# Side-chain swaps in a minibinder against Hexamita inflata hydroxyacylglutathione hydrolase

The starting design was a 66-residue, three-helix minibinder set against hydroxyacylglutathione hydrolase from Hexamita inflata. All structures and binding outcomes here were computed, and none was measured.

Target sequence, possibly one domain of the protein: MPFEIRTFPTGQLQANCFLLIDKATNNAALVDPGDRSEKIQNMISIQDINVTHILITHAHFDHMFGCGFFKSLYPSAKLLVHQNDVPIWAGNVKFAQMFGIKAPKDYINQPEGTFKDGEVIQIGQSQVEVVLTPGHTPGSVCFIDKEGKIAVTGDTLFGQGIGRTDFPGGSAEQMRDSIVKLKKILGTDYVIYPGHGGSEKSGRAIKGAEMMI

Starting binder: VSPRRIVKIMKAMMKAYFEALPRAPNEEEKERVIEEFFEIFESFRRRFDGVGDDDDFQEFLRELFQ

A model of the two together, with the target as the first chain:
Amino acid sequence: MPFEIRTFPTGQLQANCFLLIDKATNNAALVDPGDRSEKIQNMISIQDINVTHILITHAHFDHMFGCGFFKSLYPSAKLLVHQNDVPIWAGNVKFAQMFGIKAPKDYINQPEGTFKDGEVIQIGQSQVEVVLTPGHTPGSVCFIDKEGKIAVTGDTLFGQGIGRTDFPGGSAEQMRDSIVKLKKILGTDYVIYPGHGGSEKSGRAIKGAEMMI
Amino acid sequence: VSPRRIVKIMKAMMKAYFEALPRAPNEEEKERVIEEFFEIFESFRRRFDGVGDDDDFQEFLRELFQ
């Protein structure tokens, strides 16, 4: 079953938070909650959505500082990130402070678990595949809905560009390899949902990314 | 020193940090660069505790994180 995807910019950096909703069961994944949001909370409540997972594309603070807020609301939801980003997660308070951004009172110091490259996460009758795409961070992933032909790409692939590779743990070489990998997986027919900015067709996004690598 | 001037200095320090970090020859020097900039940045941030809420600084951060 393909997901219904809903997009919510959150926080000072306006990173995109997503809901991936399995329409058959109303089970959902909340992706990259970068800040608390009563708007998202209210929509989940009104539509009787059951959040079963909180999934993180990469562990930079603007994609995960909302985790404490949403985990308190949905305590049974599994909070997961790629294992290679556990050190990025651990460094977030200090990293945010470099930019004058304070960690929230309900900051979660560590994820509840990890997922691996190639792992399939079941959400109701729908599923996402985890695709490891390092470069922006060592544990950056995309979440791929093959049936819906959508990809949540975090800060690896934007509608018009790629994520920077010069933050701690970044690698331009890994980013180049990851864009090649994504080209093979997505082709031209996917819609990508990036961590910042608007969605785009995979063909156009990848063409733009190839000019930058 | 005015809040506007503090923001200007912090933006310049961030740019200098991102120019210096890739030039570090090894992980030990990389850690030293991080520590030095963190200490200096904290000194300026303490003079303007609301810098993270400044509109000009927020726009700079949004561009940096794209």
């Amino acid at each position: 079953m393909p997901f219904e995807i809903r997009t919510f910019p959150t926080g000072q950096l306006q990173a995109n938070c997503f809901l991936l909703i399995d329409k058959a069961t109303n089970n959902a994944a909340l992706v990259d909650p970068g800040d608390r949001s009563e708007k998202i909370q209210n929509m989940i409540s009104i539509q009787d959505i059951n959040v079963t997972h909180i999934l993180i594309t990469h562990a930079h603070f603007d994609h995960m500082f909302g985790c404490g807020f949403f985990k308190s609301l949905y305590p049974s939801a599994k909070l997961l990130v790629h294992q290679n980003d556990v050190p990025i997660w651990a460094g977030n308070v200090k990293f945010a402070q470099m930019f004058g951004i304070k960690a929230p009172k309900d900051y979660i110091n560590q994820p509840e678990g990890t997922f691996k490259d190639g792992e399939v996460i079941q959400i109701g009758q729908s599923q996402v595949e985890v695709v490891l795409t390092p470069g922006h961070t060592p544990g950056s992933v995309c979440f791929i809905d093959k049936e819906g032909k959508i990809a949540v790409t975090g800060d690896t692939l934007f509608g018009q560009g790629i994520g920077r590779t010069d933050f701690p743990g970044g690698s331009a070489e890994q980013m180049r390899d990851s864009i090649v990998k994504l080209k093979k997986i997505l082709g031209t027919d996917y819609v990508i949902y990036p961590g910042h900015g608007g969605s785009e067709k995979s063909g156009r996004a990848i063409k733009g990314a190839e000019m930058m690598i | 020193v005015s809040p506007r001037r503090i923001v200007k200095i912090m933006k310049a320090m961030m740019k200098a940090y991102f120019e210096a970090l890739p030039r570090a020859p090894n992980e030990e020097e990389k850690e030293r660069v991080i520590e030095e900039f963190f200490e200096i940045f904290e000194s300026f941030r303490r003079r303007f505790d609301g810098v993270g809420d400044d509109d000009d600084f927020q726009e700079f951060l949004r561009e940096l994180f794209q």

The binder sat around a hydrophobic patch centered on target Phe99. Its first two helices covered that ring and neighboring Met98, while the third ran past target Gln12 and Leu13 toward Arg164 and His196. A script chose the swaps, applying each trial to the best design so far, called the template.

## Trial 1: Q66M

The binder's last residue, Gln66, lay against target His196. The predicted call on Q66M was reduced binding, so the template stayed. The variant could not be placed reliably, leaving no contacts to explain the loss.

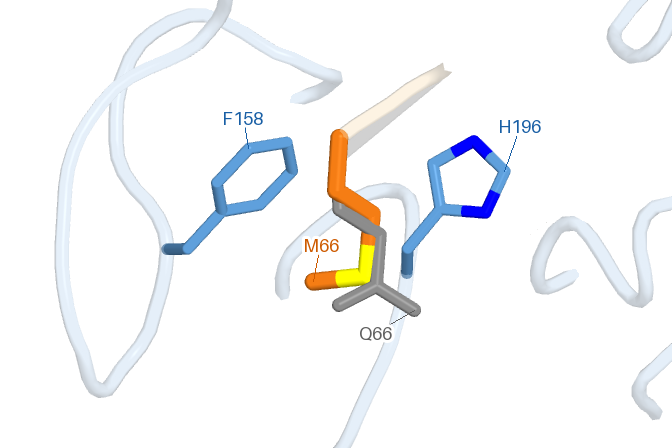
Q66M near target Phe158 and His196, with the old side chain gray, the new one orange and target residues blue. Only one of the repeated predictions is pictured each time, with dashes for its possible hydrogen bonds; only those that persist from model to model count as bonds in the text.

## Trial 2: E31D+L61F

Binder Glu31, on helix 2, had no steady partner, while Leu61, on helix 3, touched target Leu13 and Phe99. Bearing E31D+L61F, the binder was predicted to bind far more strongly, and it became the template.

Asp31 formed a salt bridge with target Lys94, and binder Phe61 added target Gln12 and Ile101 to the leucine's contacts. The pose shifted: binder Lys11 and Met14 reached target Arg164, while some earlier packing on target Lys94 and Met98 disappeared. The charge pair and a better-filled hydrophobic patch could both have helped, but their effects were not separated.

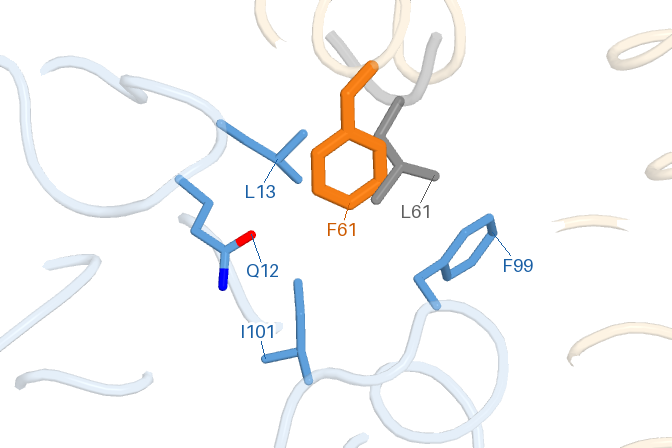
L61F among target Gln12, Leu13, Phe99 and Ile101.

## Trial 3: F38N

Binder Phe38, on helix 2, now rested on target Met98 and Gly100. When F38N was introduced, predicted binding improved, and the swap was kept.

Asn38 still touched target Met98 and hydrogen-bonded to the backbone of both Gln97 and Met98. A small amide probably suited this spot because it could satisfy main-chain polar groups that a phenyl ring could only cover.

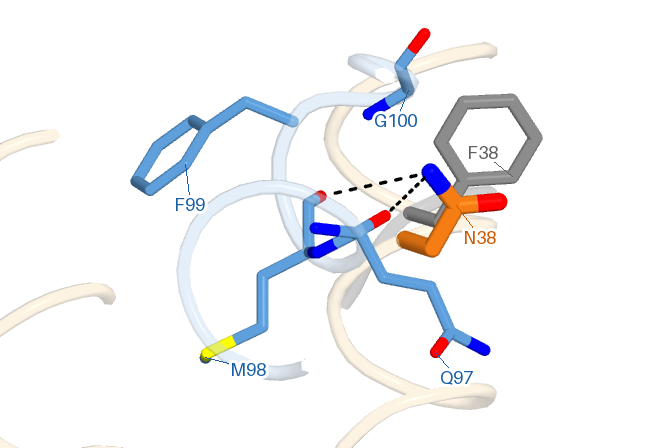
F38N beside target Gln97, Met98, Phe99 and Gly100.

## Trial 4: K15R+L21F+F61Y

Binder Lys15 touched target Asp166, Leu21 touched target Met98, and binder Phe61 sat among target Gln12, Leu13, Phe99 and Ile101. For K15R+L21F+F61Y, the prediction was much weaker binding, and the template stood.

No dependable pose emerged. Burying a tyrosine hydroxyl in largely nonpolar surroundings may have been costly, though either other swap could have been responsible.

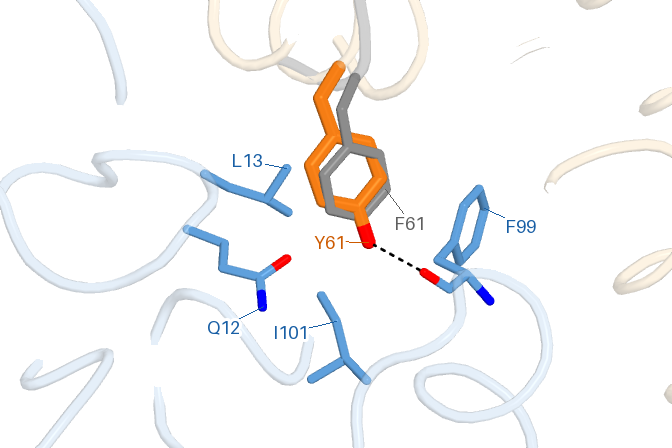
F61Y with target Gln12, Leu13, Phe99 and Ile101.

## Trial 5: I34V

Binder Ile34, on helix 2, leaned on target Lys94, Gln97 and Met98. With I34V, the binder was expected to bind about as strongly as before, and isoleucine was retained.

Valine kept target Gln97 and Met98 but lost Lys94, and binder Leu21 came away from Met98. Those contacts apparently contributed little here.

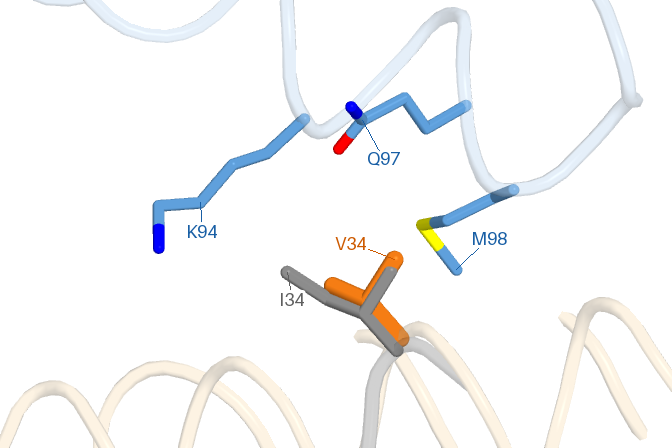
I34V against target Lys94, Gln97 and Met98.

## Trial 6: K11R

Binder Lys11, on helix 1, lay along target Arg164 and made a backbone hydrogen bond to it. Introducing K11R weakened modelled binding, so the swap was dropped.

Arg11 still touched target Arg164, but with like charges close together and without the hydrogen bond. Binder Arg45 also lost its bond to the backbone of target Phe99. The missing bonds, perhaps with uncompensated repulsion, could account for the loss.

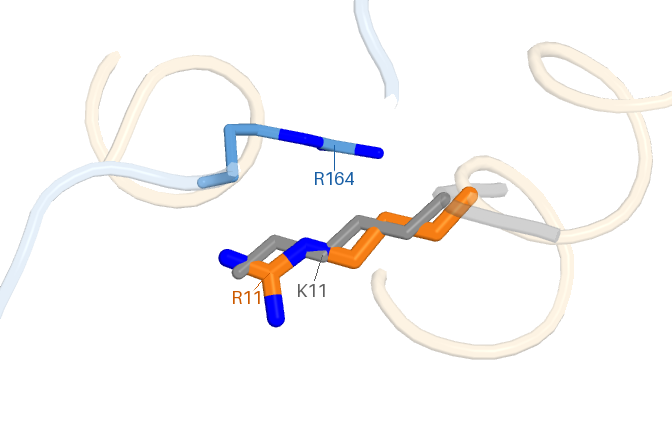
K11R next to target Arg164.

## Trial 7: K11E+F18D+R62Y

Binder Lys11 met target Arg164, Phe18 nestled among target Phe95, Met98, Phe167 and Pro168, and Arg62 lay over target Leu13 and Gln14. The computed verdict on K11E+F18D+R62Y was a large loss of binding, and none was kept.

The variant's placement was uncertain. My first suspect would be Asp18, which put a charge where a ring had occupied a hydrophobic site, but it was never tried alone.

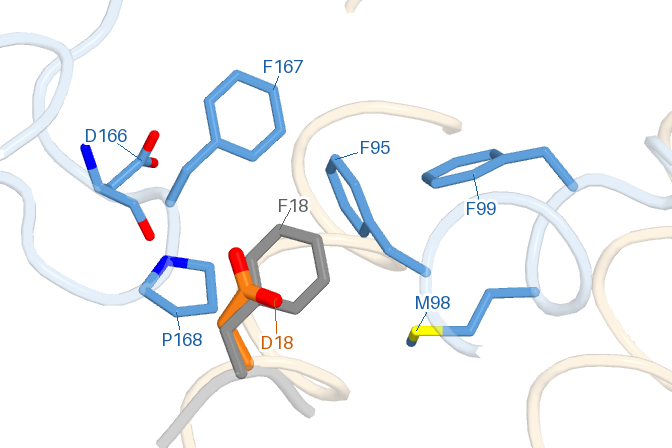
F18D, with the variant laid onto the earlier design's pose, near target Phe95, Met98, Phe167 and Pro168.

## Trial 8: I6F+F44I+E63L

Binder Ile6, Phe44 and Glu63, one on each helix, made no lasting contact with the target. Carrying I6F+F44I+E63L, the binder was predicted to bind more strongly, and all three entered the template.

The new side chains had no steady target partners either, so contacts did not explain the gain. An effect on the helical bundle itself was possible.

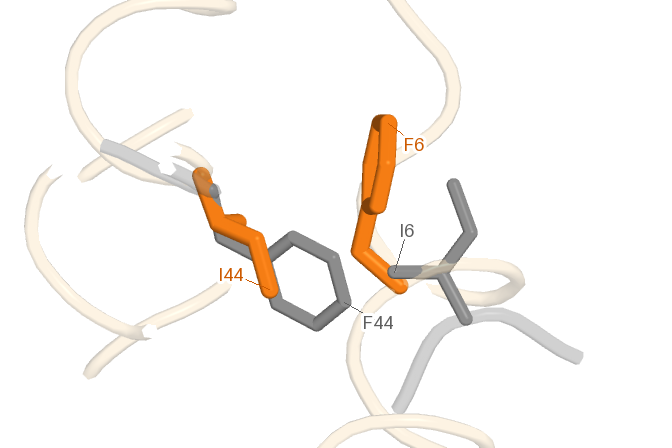
I6F and F44I, with no target residue near enough to draw.

## Trial 9: F18Y+N38Y+Q58H

Binder Phe18 occupied its hydrophobic site, Asn38 bonded to the target backbone, and Gln58 grazed target Gln12. When F18Y+N38Y+Q58H went in, predicted binding fell sharply, and the template was unchanged.

Tyr18 touched target Asp166, Phe167 and Pro168 but had left Phe95 and Met98. Tyr38 lay across target Met98, Phe99 and Gly100 without the asparagine's hydrogen bonds, and His58 remained marginal. Binder Gln66 gained a main-chain bond to target Arg164, while binder Leu21 and Arg62 lost some packing. Undoing the polar fit at position 38 probably contributed, consistent with trial 3.

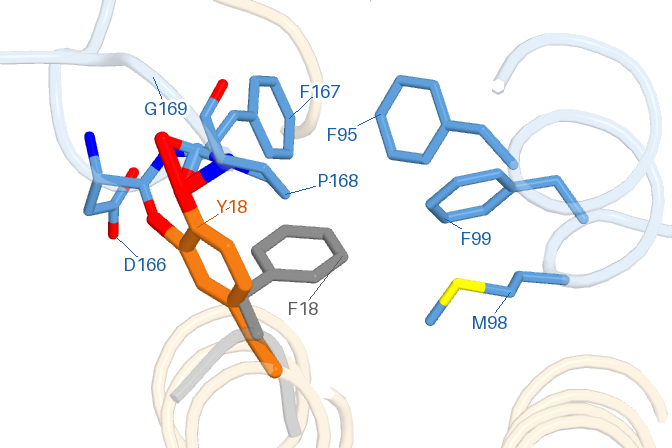
F18Y near target Phe95, Met98, Asp166, Phe167 and Pro168.

## Trial 10: K11R+M14E+Q58D

In this template, binder Lys11 sat against the like-charged target Arg164 without its earlier hydrogen bond. Met14 touched target Phe99, Arg164 and Phe167, and Gln58 brushed target Gln12. The predicted call on K11R+M14E+Q58D was enhanced binding, and the set was carried forward.

Glu14 traded the methionine's packing for a salt bridge to target Arg164, despite lying near the negative target Asp166. Arg11 and Asp58 kept their predecessors' contacts. Binder Gln66 gained target Phe158 and a main-chain bond to Arg164, while binder Phe18 lost target Phe95. Since K11R alone had been unfavorable, I would guess that Glu14 helped by offsetting the crowded positive charges, though no variant isolated it.

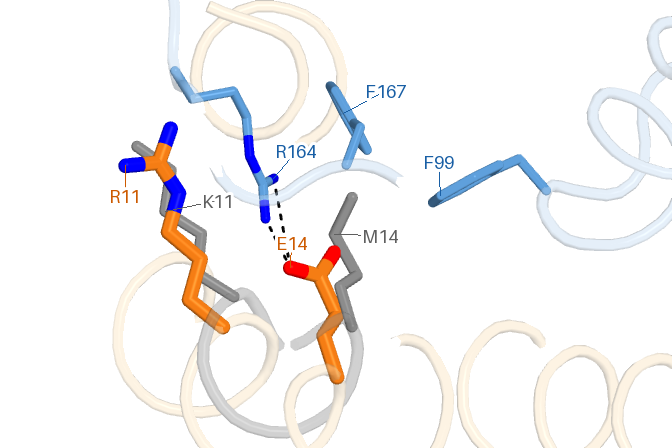
M14E and K11R with target Phe99, Arg164 and Phe167.

## Trial 11: I34V

Binder Ile34 still contacted target Lys94, Gln97 and Met98. Bearing I34V in this newer background, the binder had essentially unchanged predicted strength, and the template stayed.

This time valine preserved all those contacts, again suggesting that the extra methyl group mattered little.

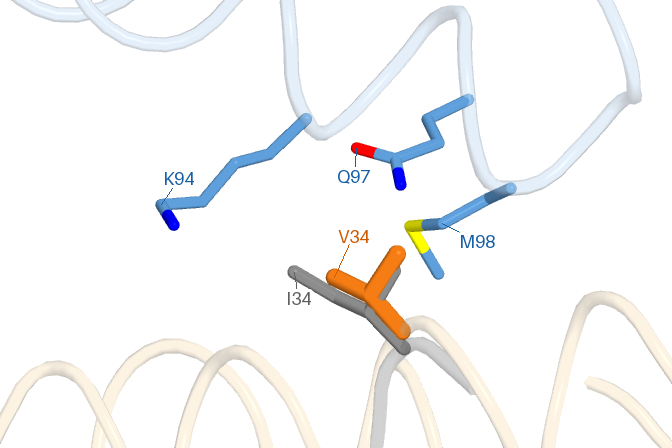
I34V beside target Lys94, Gln97 and Met98.

## Trial 12: E27T+D58E+Q66F

Binder Glu27 formed a salt bridge with target Lys94, and Asp58 skimmed target Gln12. Gln66 touched target Phe158 and His196 and bonded to the Arg164 backbone. Once E27T+D58E+Q66F was introduced, computed binding was greatly weakened, and the set was discarded.

There was no trustworthy pose to inspect. Removing the salt bridge or crowding the terminus with a ring were both plausible causes.

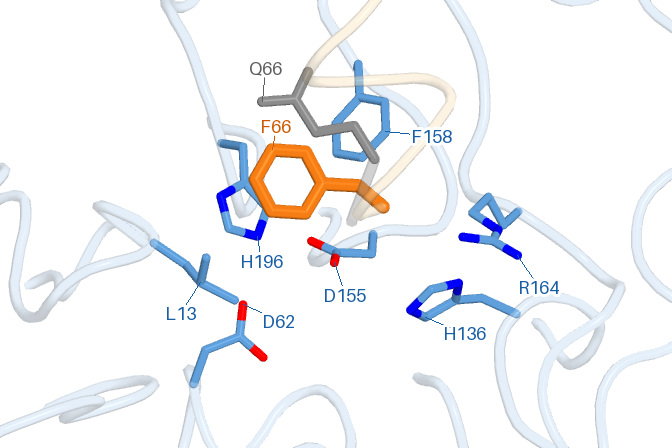
Q66F near target Phe158, Arg164 and His196.

## Trial 13: L64F+Q66V

Binder Leu64 touched target Phe99, Gln66 touched target Phe158 and His196, and both made backbone hydrogen bonds to target Arg164. The prediction for L64F+Q66V was much reduced binding, so neither was adopted.

Phe64 and Val66 kept the same partners and bonds, leaving the loss unexplained by contacts.

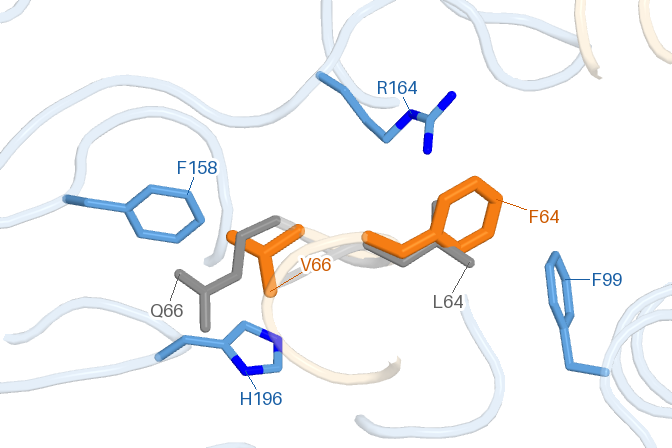
Q66V and L64F with target Phe99, Phe158, Arg164 and His196.

## Trial 14: E42H+L64Y+F65L

Binder Glu42 just reached target Gly100, and Leu64 met target Phe99 and Arg164. Binder Phe65 sat among the target's Leu13, Phe61, Phe95, Phe99 and Phe167. With E42H+L64Y+F65L, the binder was expected to bind far less strongly, and the template held.

His42 had no steady contact, Tyr64 kept the leucine's partners, and Leu65 lost target Phe61 and Phe95. Leucine may have underfilled that aromatic cluster, although a ring at position 64 had also accompanied the previous loss.

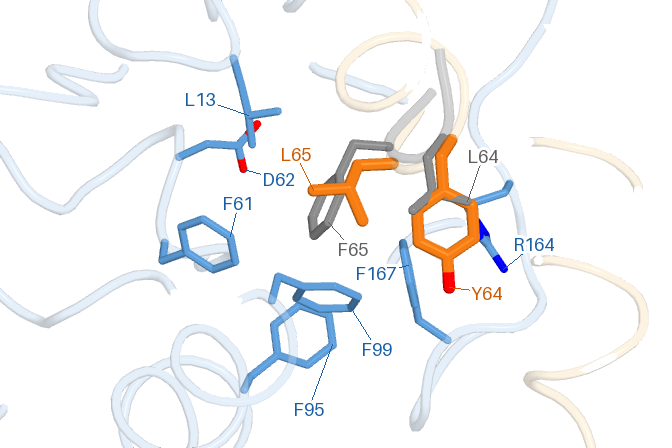
F65L and L64Y near target Leu13, Phe61, Phe95, Phe99 and Phe167.

## Trial 15: F41M+R62E

Binder Phe41 rested on target Phe99, and Arg62 on target Leu13 and Gln14. When F41M+R62E was introduced, predicted binding dropped steeply, and the pair was rejected.

No reliable placement was found. Either the lost ring contact or the charge reversal might have been responsible.

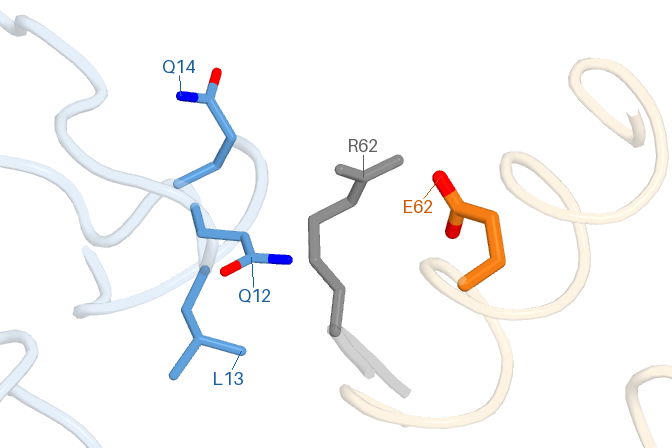
R62E, with the variant laid onto the earlier design's pose, beside target Gln12, Leu13 and Gln14.

## The resulting design

The best design came from trial 10 and carried I6F+K11R+M14E+E31D+F38N+F44I+Q58D+L61F+E63L. It was predicted to bind far better than the start, with a confidently modelled interface.

Final binder: VSPRRFVKIMRAMEKAYFEALPRAPNEEEKDRVIEEFNEIFESIRRRFDGVGDDDDFDEFFRLLFQ

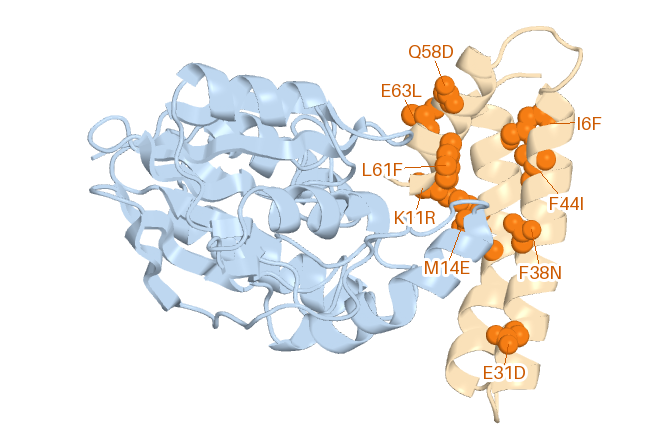
The final complex, with the target pale blue, the binder pale orange and side chains that differ from the start as orange spheres.

## What this target wants

The predictions favored a hydrophobic center, with binder phenylalanines at 18, 37, 41, 61 and 65 covering the patch around target Leu13, Met98, Phe99 and Phe167. Around it they favored matched polar groups, most clearly asparagine at 38 for the target backbone. Acids at 27 and 31 paired with target Lys94, and one at 14 with target Arg164, though none was tested alone. Position 34 accepted isoleucine or valine.

The predictions also favored keeping binder Arg62, Leu64 and Gln66. They argued against rings at 38, methionine at 66, and arginine at 11 without a compensating acid nearby. More tentatively, since these swaps came in groups, they disfavored rings at 64 and polar or nonaromatic replacements for the central phenylalanines.